Scientist: The target is a PAS domain-containing protein from Halomonas sp., possibly just one domain of it: MSIGPVELAHFWDLSPTGHAVVDEHGILLAANRTLANWMEEPPAALIGSPASELFTPTSRVLYLGLLAYRLAVGSRAEEIHLELAIPGGIPMPVLCSGRRIRYQGAHLVLLTLQEFSRKHAFEKEILEARQASEQHLKQREAR

The starting binder is a nanobody, numbered sequentially along its chain: EVQLVESGGGLVQAGGSLRLSCVASGISVSFFRSAWYRQPPGNERDWVATIAGTVTNYADSVKGRFTVSRDNAKNTLYLQMNSLEPEDTATYYCWDAFRNIWGQGTLVTVSS

The two are predicted to dock like this:
């Protein structure tokens, strides 16, 4: 079995993770089918839109302020919790990661959007609270 | 209360034209990424057109016939529909990313 450039482009389009390419002005140049399906639009419908407008109003602030800042200073942003604005539905929580690259004399941002379960986020919060309580008890014992 | 209200639908012969309007009320904020969807009788809701910034995108089935636009001074989104075909018969809904709500829709019926 041989996997060439055409097959790789097709696989990107079918990845279980949402993928996008954003230009230096924040405009979507490409979106894979997975991301477009979440947005209930074909990929072509997203092209030319500001990437920040994929998100809820609150997440738009985080996208423009936090993610853009991390990309500017470190060329990478990892696992920023954002919510997609889904037409007619409940906002979809995603982990958004990005990497700034140079391509043909311009800067682009490669975005990944991984759907995540709020159940897993809640379980993480419970674990962190338990760990903090255990640390407090250890400090009391050392006294 | 935040609302989107669609209007301008009706009965039209094939080849005719209609202009749909979507008026936003409540929060006085400009339309952001905005779209028109349609739901044909007995079928799923389909994407029709999107406007974001100055860029417009259209479904292949309506490209060249429909034009989406907006007037932020009036908090109104428009869909100009020309050269209507029976396949365009549907209830039309507007949506925008900031408000993320649906209106009641406006019915467009295109007869042969």
């Amino acid at each position: 079995m041989s996997i060439g450039p055409v097959e790789l482009a097709h696989f990107w389009d079918l990845s279980p993770t949402g993928h996008a390419v954003v230009d230096e002005h924040g405009i979507l140049l490409a979106a894979n089918r997975t991301l477009a399906n979440w947005m209930e639009e074909p990929p072509a419908a997203l092209i030319g839109s500001p990437a920040s407008e994929l998100f809820t109003p609150t997440s738009r602030v985080l996208y423009l302020g936090l993610l853009a800042y991390r990309l500017a200073v470190g060329s990478r942003a990892e696992e920023i919790h954002l919510e997609l604005a889904i037409p007619g539905g409940i906002p979809m929580p995603v982990l958004c990661s990005g990497r700034r690259i140079r391509y043909q004399g311009a800067h682009l941002v490669l975005l990944t959007l991984q759907e995540f379960s709020r159940k897993h986020a809640f379980e993480k919060e419970i674990l962190e609270a338990r760990q903090a309580s255990e640390q407090h008890l250890k400090q009391r014992e050392a006294r | 209360e935040v609302q989107l209200v669609e209007s301008g639908g009706g009965l039209v012969q094939a080849g005719g034209s209609l202009r749909l309007s979507c008026v936003a009320s409540g929060i006085s904020v400009s339309f952001f990424r905005s779209a028109w969807y349609r739901q044909p009788p007995g079928n799923e809701r389909d994407w029709v057109a999107t406007i974001a910034g100055t860029v417009t995108n259209y479904a292949d089935s309506v490209k060249g016939r429909f034009t989406v636009s907006r007037d932020n001074a009036k908090n109104t989104l428009y869909l100009q529909m020309n050269s209507l075909e029976p396949e365009d018969t549907a209830t039309y809904y507007c949506w925008d990313a900031f408000r993320n709500i649906w209106g009641q829709g406006t019915l467009v019926t295109v007869s042969s």

How does it sit?

Colleague: All structures and outcomes here are computed predictions, not measurements. The nanobody covers a patch of loops and helices. Its R33, Y37 and T50 make polar contacts with target E41, while its W47 lies against E41, P42 and A45. CDR2 runs along target G48 and S49, binder W95 and W102 meet the loop around target P87, and binder F32 and F98 touch target R60 and P57, respectively.

Scientist: What does V to A at position 55, in CDR2, do?

Colleague: The calculation favors it, making it the running best. Both side chains rest on target G48. Glycine leaves the target backbone exposed, so the smaller alanine may let CDR2 settle against it more comfortably.

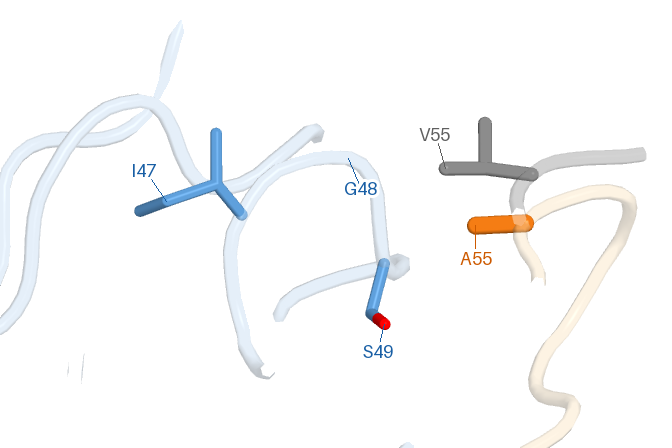
V to A at position 55 beside target I47, G48 and S49, with the old side chain gray, the new one orange and target residues blue. These views use one predicted model apiece and draw its polar contacts as dashes; only those that persist from model to model count as bonds in the text.

Scientist: How about R to I at position 33 in CDR1, with N to I at position 100 in CDR3?

Colleague: That mutant is strongly disfavored and is dropped. In the running best, binder R33 hydrogen-bonds to the target backbone at E53 and A85, and binder N100 does so at G89. Isoleucine's side chain cannot form such bonds, which may be the trouble, but no reliable pose emerges and the changes can't be judged separately.

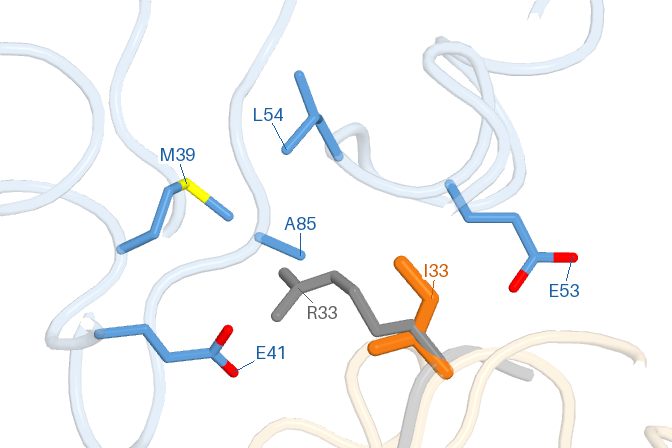
R to I at position 33, laid onto the earlier design's pose, with target M39, E41, E53, L54 and A85.

Scientist: And G to S at position 53, in CDR2?

Colleague: It is favored and carried forward. Serine keeps glycine's backbone hydrogen bond to target E53 and adds one from its hydroxyl, a good partner for a carboxylate. Next door, binder T54 picks up target I27 and the G48 backbone, while binder R33 trades its bonds with target E53 and A85 for one to S49. A better-anchored CDR2 plausibly explains the gain.

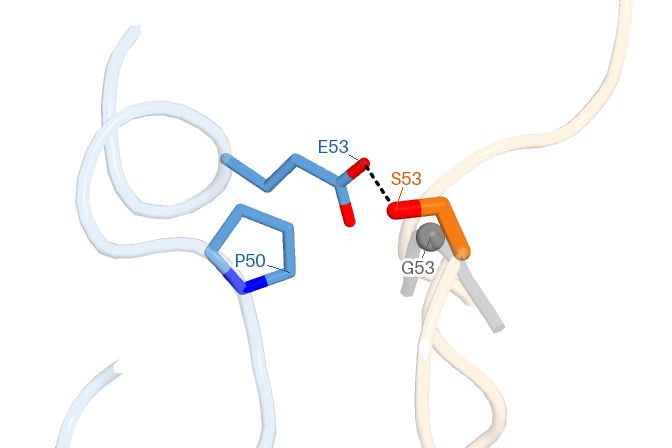
G to S at position 53, with target P50 and E53.

Scientist: What about F to N at position 31, in CDR1?

Colleague: The calculation disfavors it, so phenylalanine stays. Binder F31 has no steady target contact, and asparagine only grazes target E53 and R60. Elsewhere, binder R33 loses contacts with target S49 and E53, and binder W95 with A85, although binder N100 gains a bond to the I86 backbone. The effect may be indirect, through the shape of CDR1.

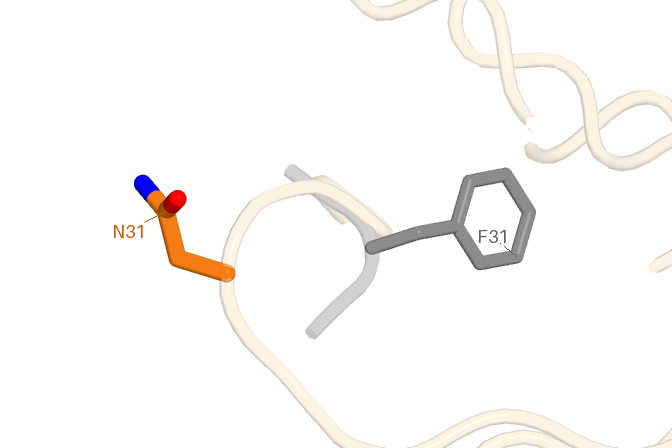
F to N at position 31, with the old binder laid onto the new pose and no target residue near enough to draw.

Scientist: How does T to D at position 54, in CDR2, fare?

Colleague: It is heavily disfavored, and the running best stands. Threonine lies against target I27 and P50 and hydrogen-bonds to the G48 backbone. The mutant can't be placed with confidence, but a charged carboxylate probably suits this partly nonpolar spot poorly, and it cannot donate a hydrogen bond as a hydroxyl can.

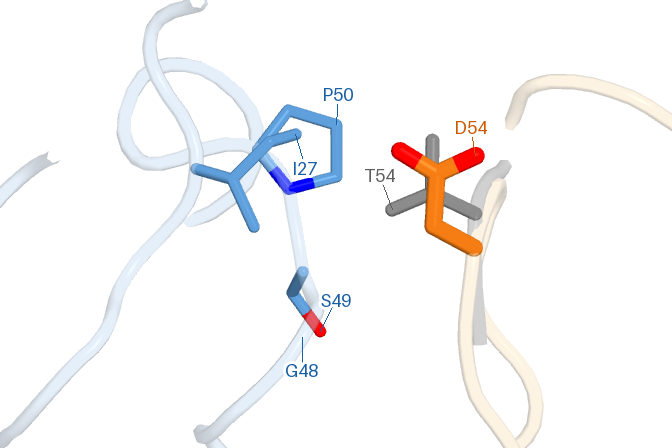
T to D at position 54, with target I27, G48, S49 and P50.

Scientist: And F to M at position 98, in CDR3?

Colleague: The calculation is about indifferent, so phenylalanine is retained. Either side chain leans on target P57, suggesting that this contact doesn't need an aromatic ring.

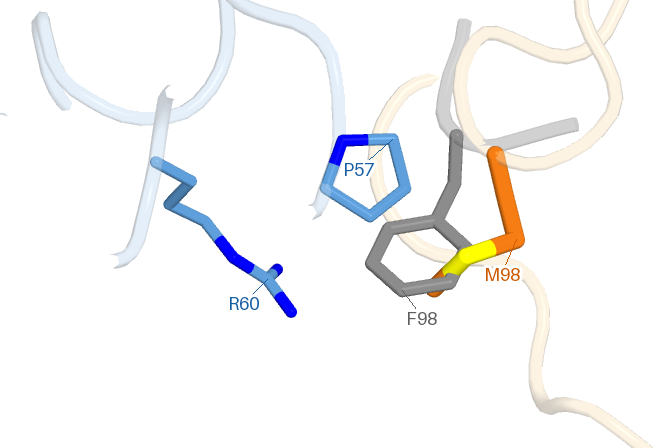
F to M at position 98, with target P57 and R60.

Scientist: What happens with S to P at position 53?

Colleague: Proline is strongly disfavored, and serine remains. Serine holds target E53 through both backbone and side chain. Proline has neither an amide hydrogen nor a hydroxyl, and it restricts the loop's shape. That is a likely explanation, though there is no dependable pose to check it against.

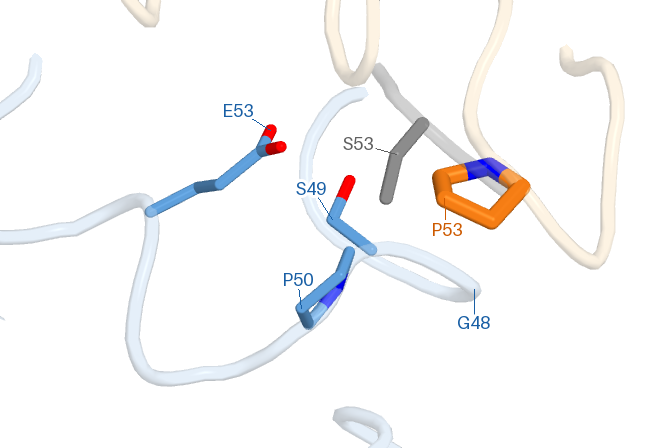
S to P at position 53, with target G48, S49, P50 and E53.

Scientist: What about A to L at position 35 in CDR1, together with F to D at position 98?

Colleague: This pair is favored by the calculation, and both join the running best. Leucine rests against target E41, which alanine hardly reaches, although binder W47 loses its contact there. Aspartate still touches target P57 and adds a salt bridge to R60. Fuller packing and complementary charge could each contribute, but neither is tested alone.

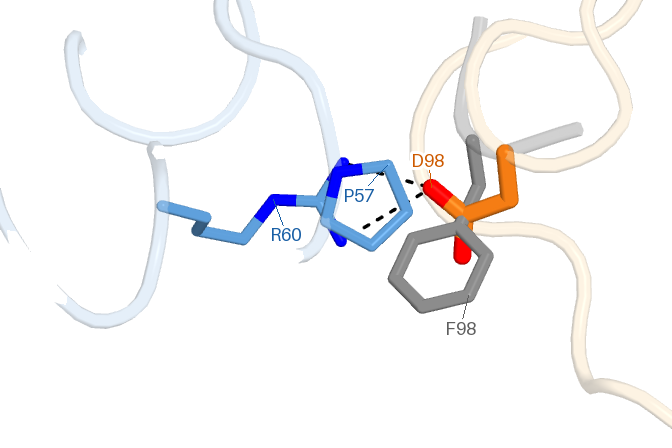
F to D at position 98, with target P57 and R60.

Scientist: And A to S at position 52, in CDR2?

Colleague: Serine is favored, and it is kept. It preserves alanine's contact with target S49 and adds a hydrogen bond to it, so the benefit probably comes from gaining a polar partner with little extra bulk. Elsewhere, binder F32 gains contact with target E53, and binder Y37 loses contact with E40.

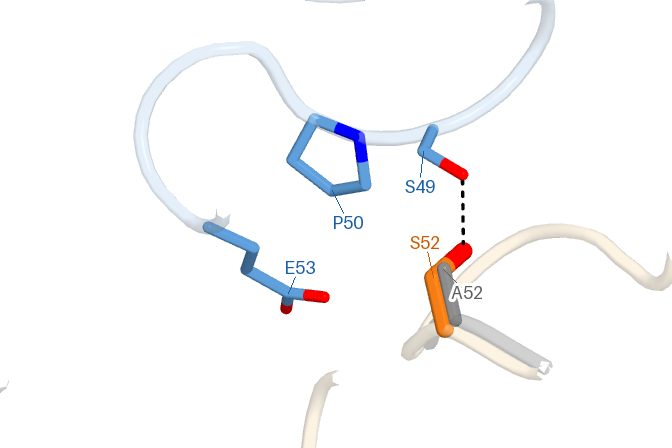
A to S at position 52, with target S49, P50 and E53.

Scientist: Suppose one mutant combines F to Q at position 32, L to I at position 35, S to E at position 52 and W to R at position 95?

Colleague: The calculation disfavors it by a wide margin, and none of it is kept. With all three CDRs altered, the nanobody adopts a different pose. Binder I35 meets target F122, E125 and I126, binder R95 pairs with E125, and binder Q32 has no steady partner. Binder E52 forms a salt bridge with target K119 but sits near the like-charged E123. Losing tryptophan's broad contact with target A85, I86 and P87 may help unseat the original pose, though no single change can be blamed.

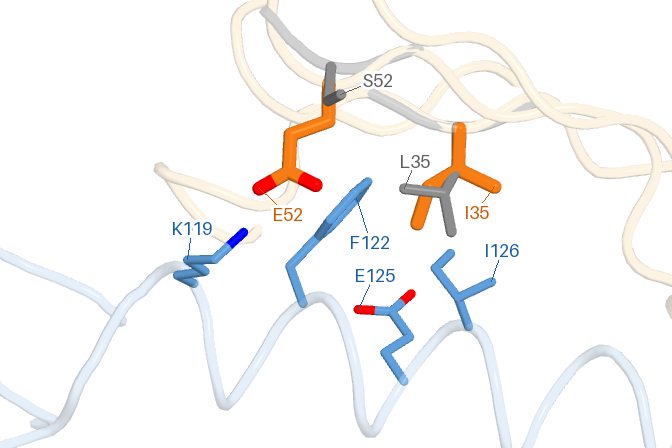
S to E at position 52 and L to I at position 35, with the old binder laid onto the new pose beside target K119, F122, E125 and I126.

Scientist: How about T to R at position 50, in CDR2?

Colleague: It is strongly disfavored, so threonine stays. Threonine hydrogen-bonds to target E41. Arginine makes a salt bridge there and also reaches target A45 and S49, but the pose shifts, and binder F32 and R33 lose contacts with target E53 as CDR2 gains some. The long side chain seems not to fit the existing arrangement, however attractive its charge.

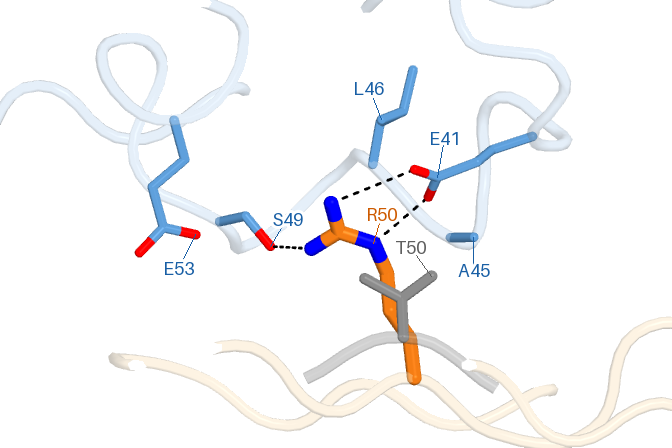
T to R at position 50, with target E41, A45, L46, S49 and E53.

Scientist: What comes of F to N at position 31, F to Y at position 32 and S to M at position 34, all in CDR1, plus R to N at position 99 in CDR3?

Colleague: Together they are favored, and this becomes the running best. Tyrosine keeps phenylalanine's contact with target E53 and also reaches R60; a ring with a polar tip may suit those charged neighbors. The other three positions have no steady target contact before or after. In the framework, binder Y37 gains target E40 and the M39 backbone, and binder W47 regains E41, while binder R33 loses bonds to the target backbone. The credit can't be divided, and binder N31, disfavored alone earlier, may simply be tolerated here.

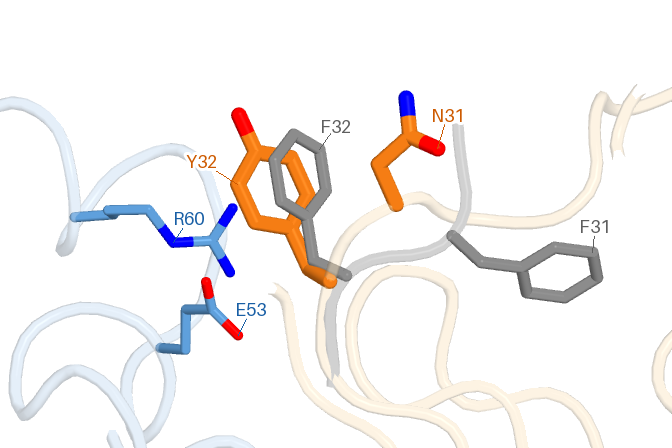
F to Y at position 32 and F to N at position 31, with target E53 and R60.

Scientist: And T to Y at position 54?

Colleague: That change is disfavored and left out. Tyrosine still covers target I27 and P50 but lacks threonine's hydrogen bond to the G48 backbone. Binder S52 also loses its bond to target S49, and binder A55 its contact with G48, suggesting that the large ring disturbs the close fit of CDR2.

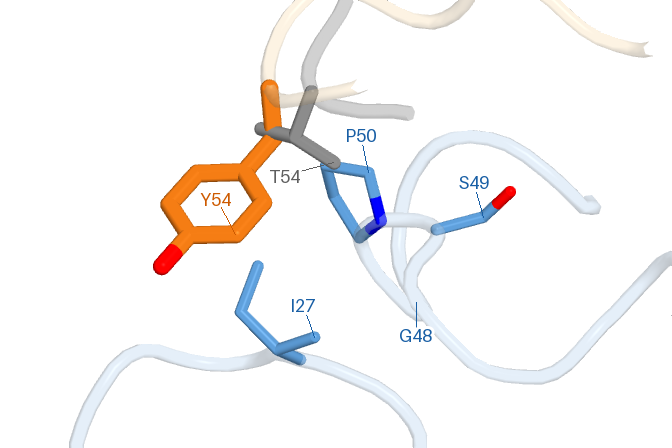
T to Y at position 54, with target I27, G48, S49 and P50.

Scientist: What about L to A at position 35 with D to Q at position 98?

Colleague: The calculation strongly disfavors the pair, leaving the running best unchanged. Alanine gives up leucine's contact with target E41, and neutral glutamine keeps target P57 but loses the salt bridge to R60. New hydrogen bonds elsewhere apparently don't compensate. Either loss, or both, could be responsible.

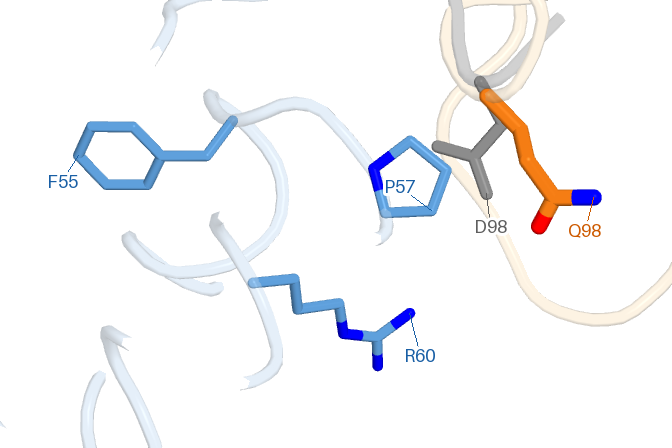
D to Q at position 98, with target F55, P57 and R60.

Scientist: And S to N at position 52 with W to Y at position 95?

Colleague: This mutant is sharply disfavored, and neither change is adopted. Asparagine still bonds to target S49, but nearby, binder A55 loses target G48 and binder N57 loses its bond to the I47 backbone. Tyrosine touches target P87 and bonds to the I86 backbone, yet gives up tryptophan's packing against A85 and I86. Crowding in CDR2 and reduced nonpolar coverage are both plausible causes.

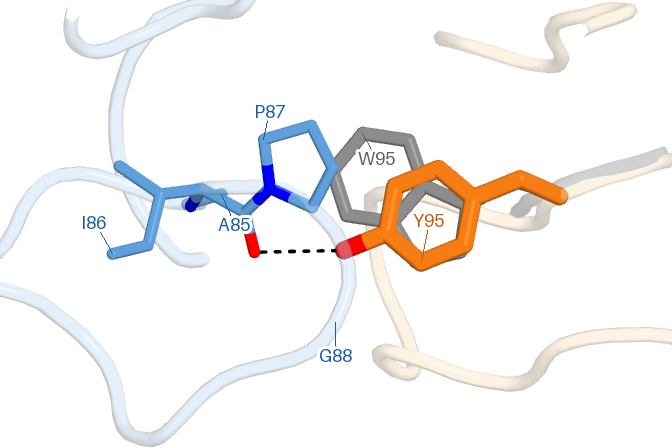
W to Y at position 95, with target A85, I86, P87 and G88.

Scientist: Which design comes out best overall?

Colleague: The one carrying N31, Y32, M34, L35, S52, S53, A55, D98 and N99. The calculation favors it greatly over the start, and its interface is predicted with confidence. Its sequence is: EVQLVESGGGLVQAGGSLRLSCVASGISVSNYRMLWYRQPPGNERDWVATISSTATNYADSVKGRFTVSRDNAKNTLYLQMNSLEPEDTATYYCWDADNNIWGQGTLVTVSS

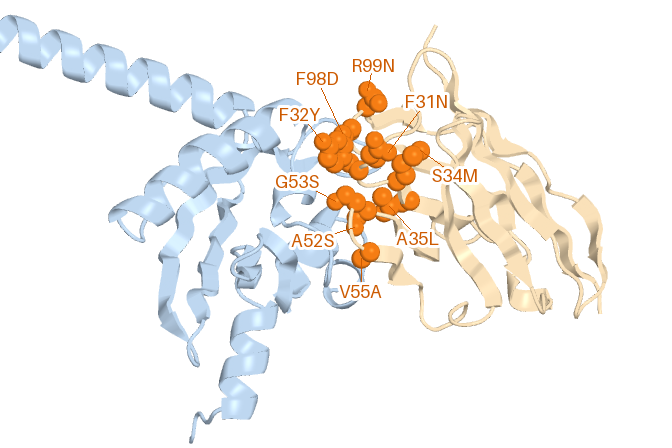
The whole final complex, with the target pale blue, the binder pale orange and side chains that differ from the start as orange spheres.

Scientist: So what does this target want from a binder?

Colleague: The predictions favor a compact CDR2 against the target's stretch from G48 to E53: small hydroxyl-bearing residues at binder positions 52, 53 and 54, and alanine at 55. Around target E41, the favored design has binder R33 for charge, T50 for a hydrogen bond, and L35 and W47 for packing. Binder Y37, W95 and W102 give the target's P87 loop an aromatic surface, while Y32 and an acidic D98 face target R60. Support for binder positions 32, 33, 35 and 95, and for D98, comes from combined changes, and the framework contacts are untested.

The predictions argue against bulk at binder position 50, proline at 53, and an acid or large ring at 54. More tentatively, they discourage replacing R33, W95 or N100, or giving up L35 and D98. They favor adding polar contacts where the side chain fits without pushing its neighbors off the target.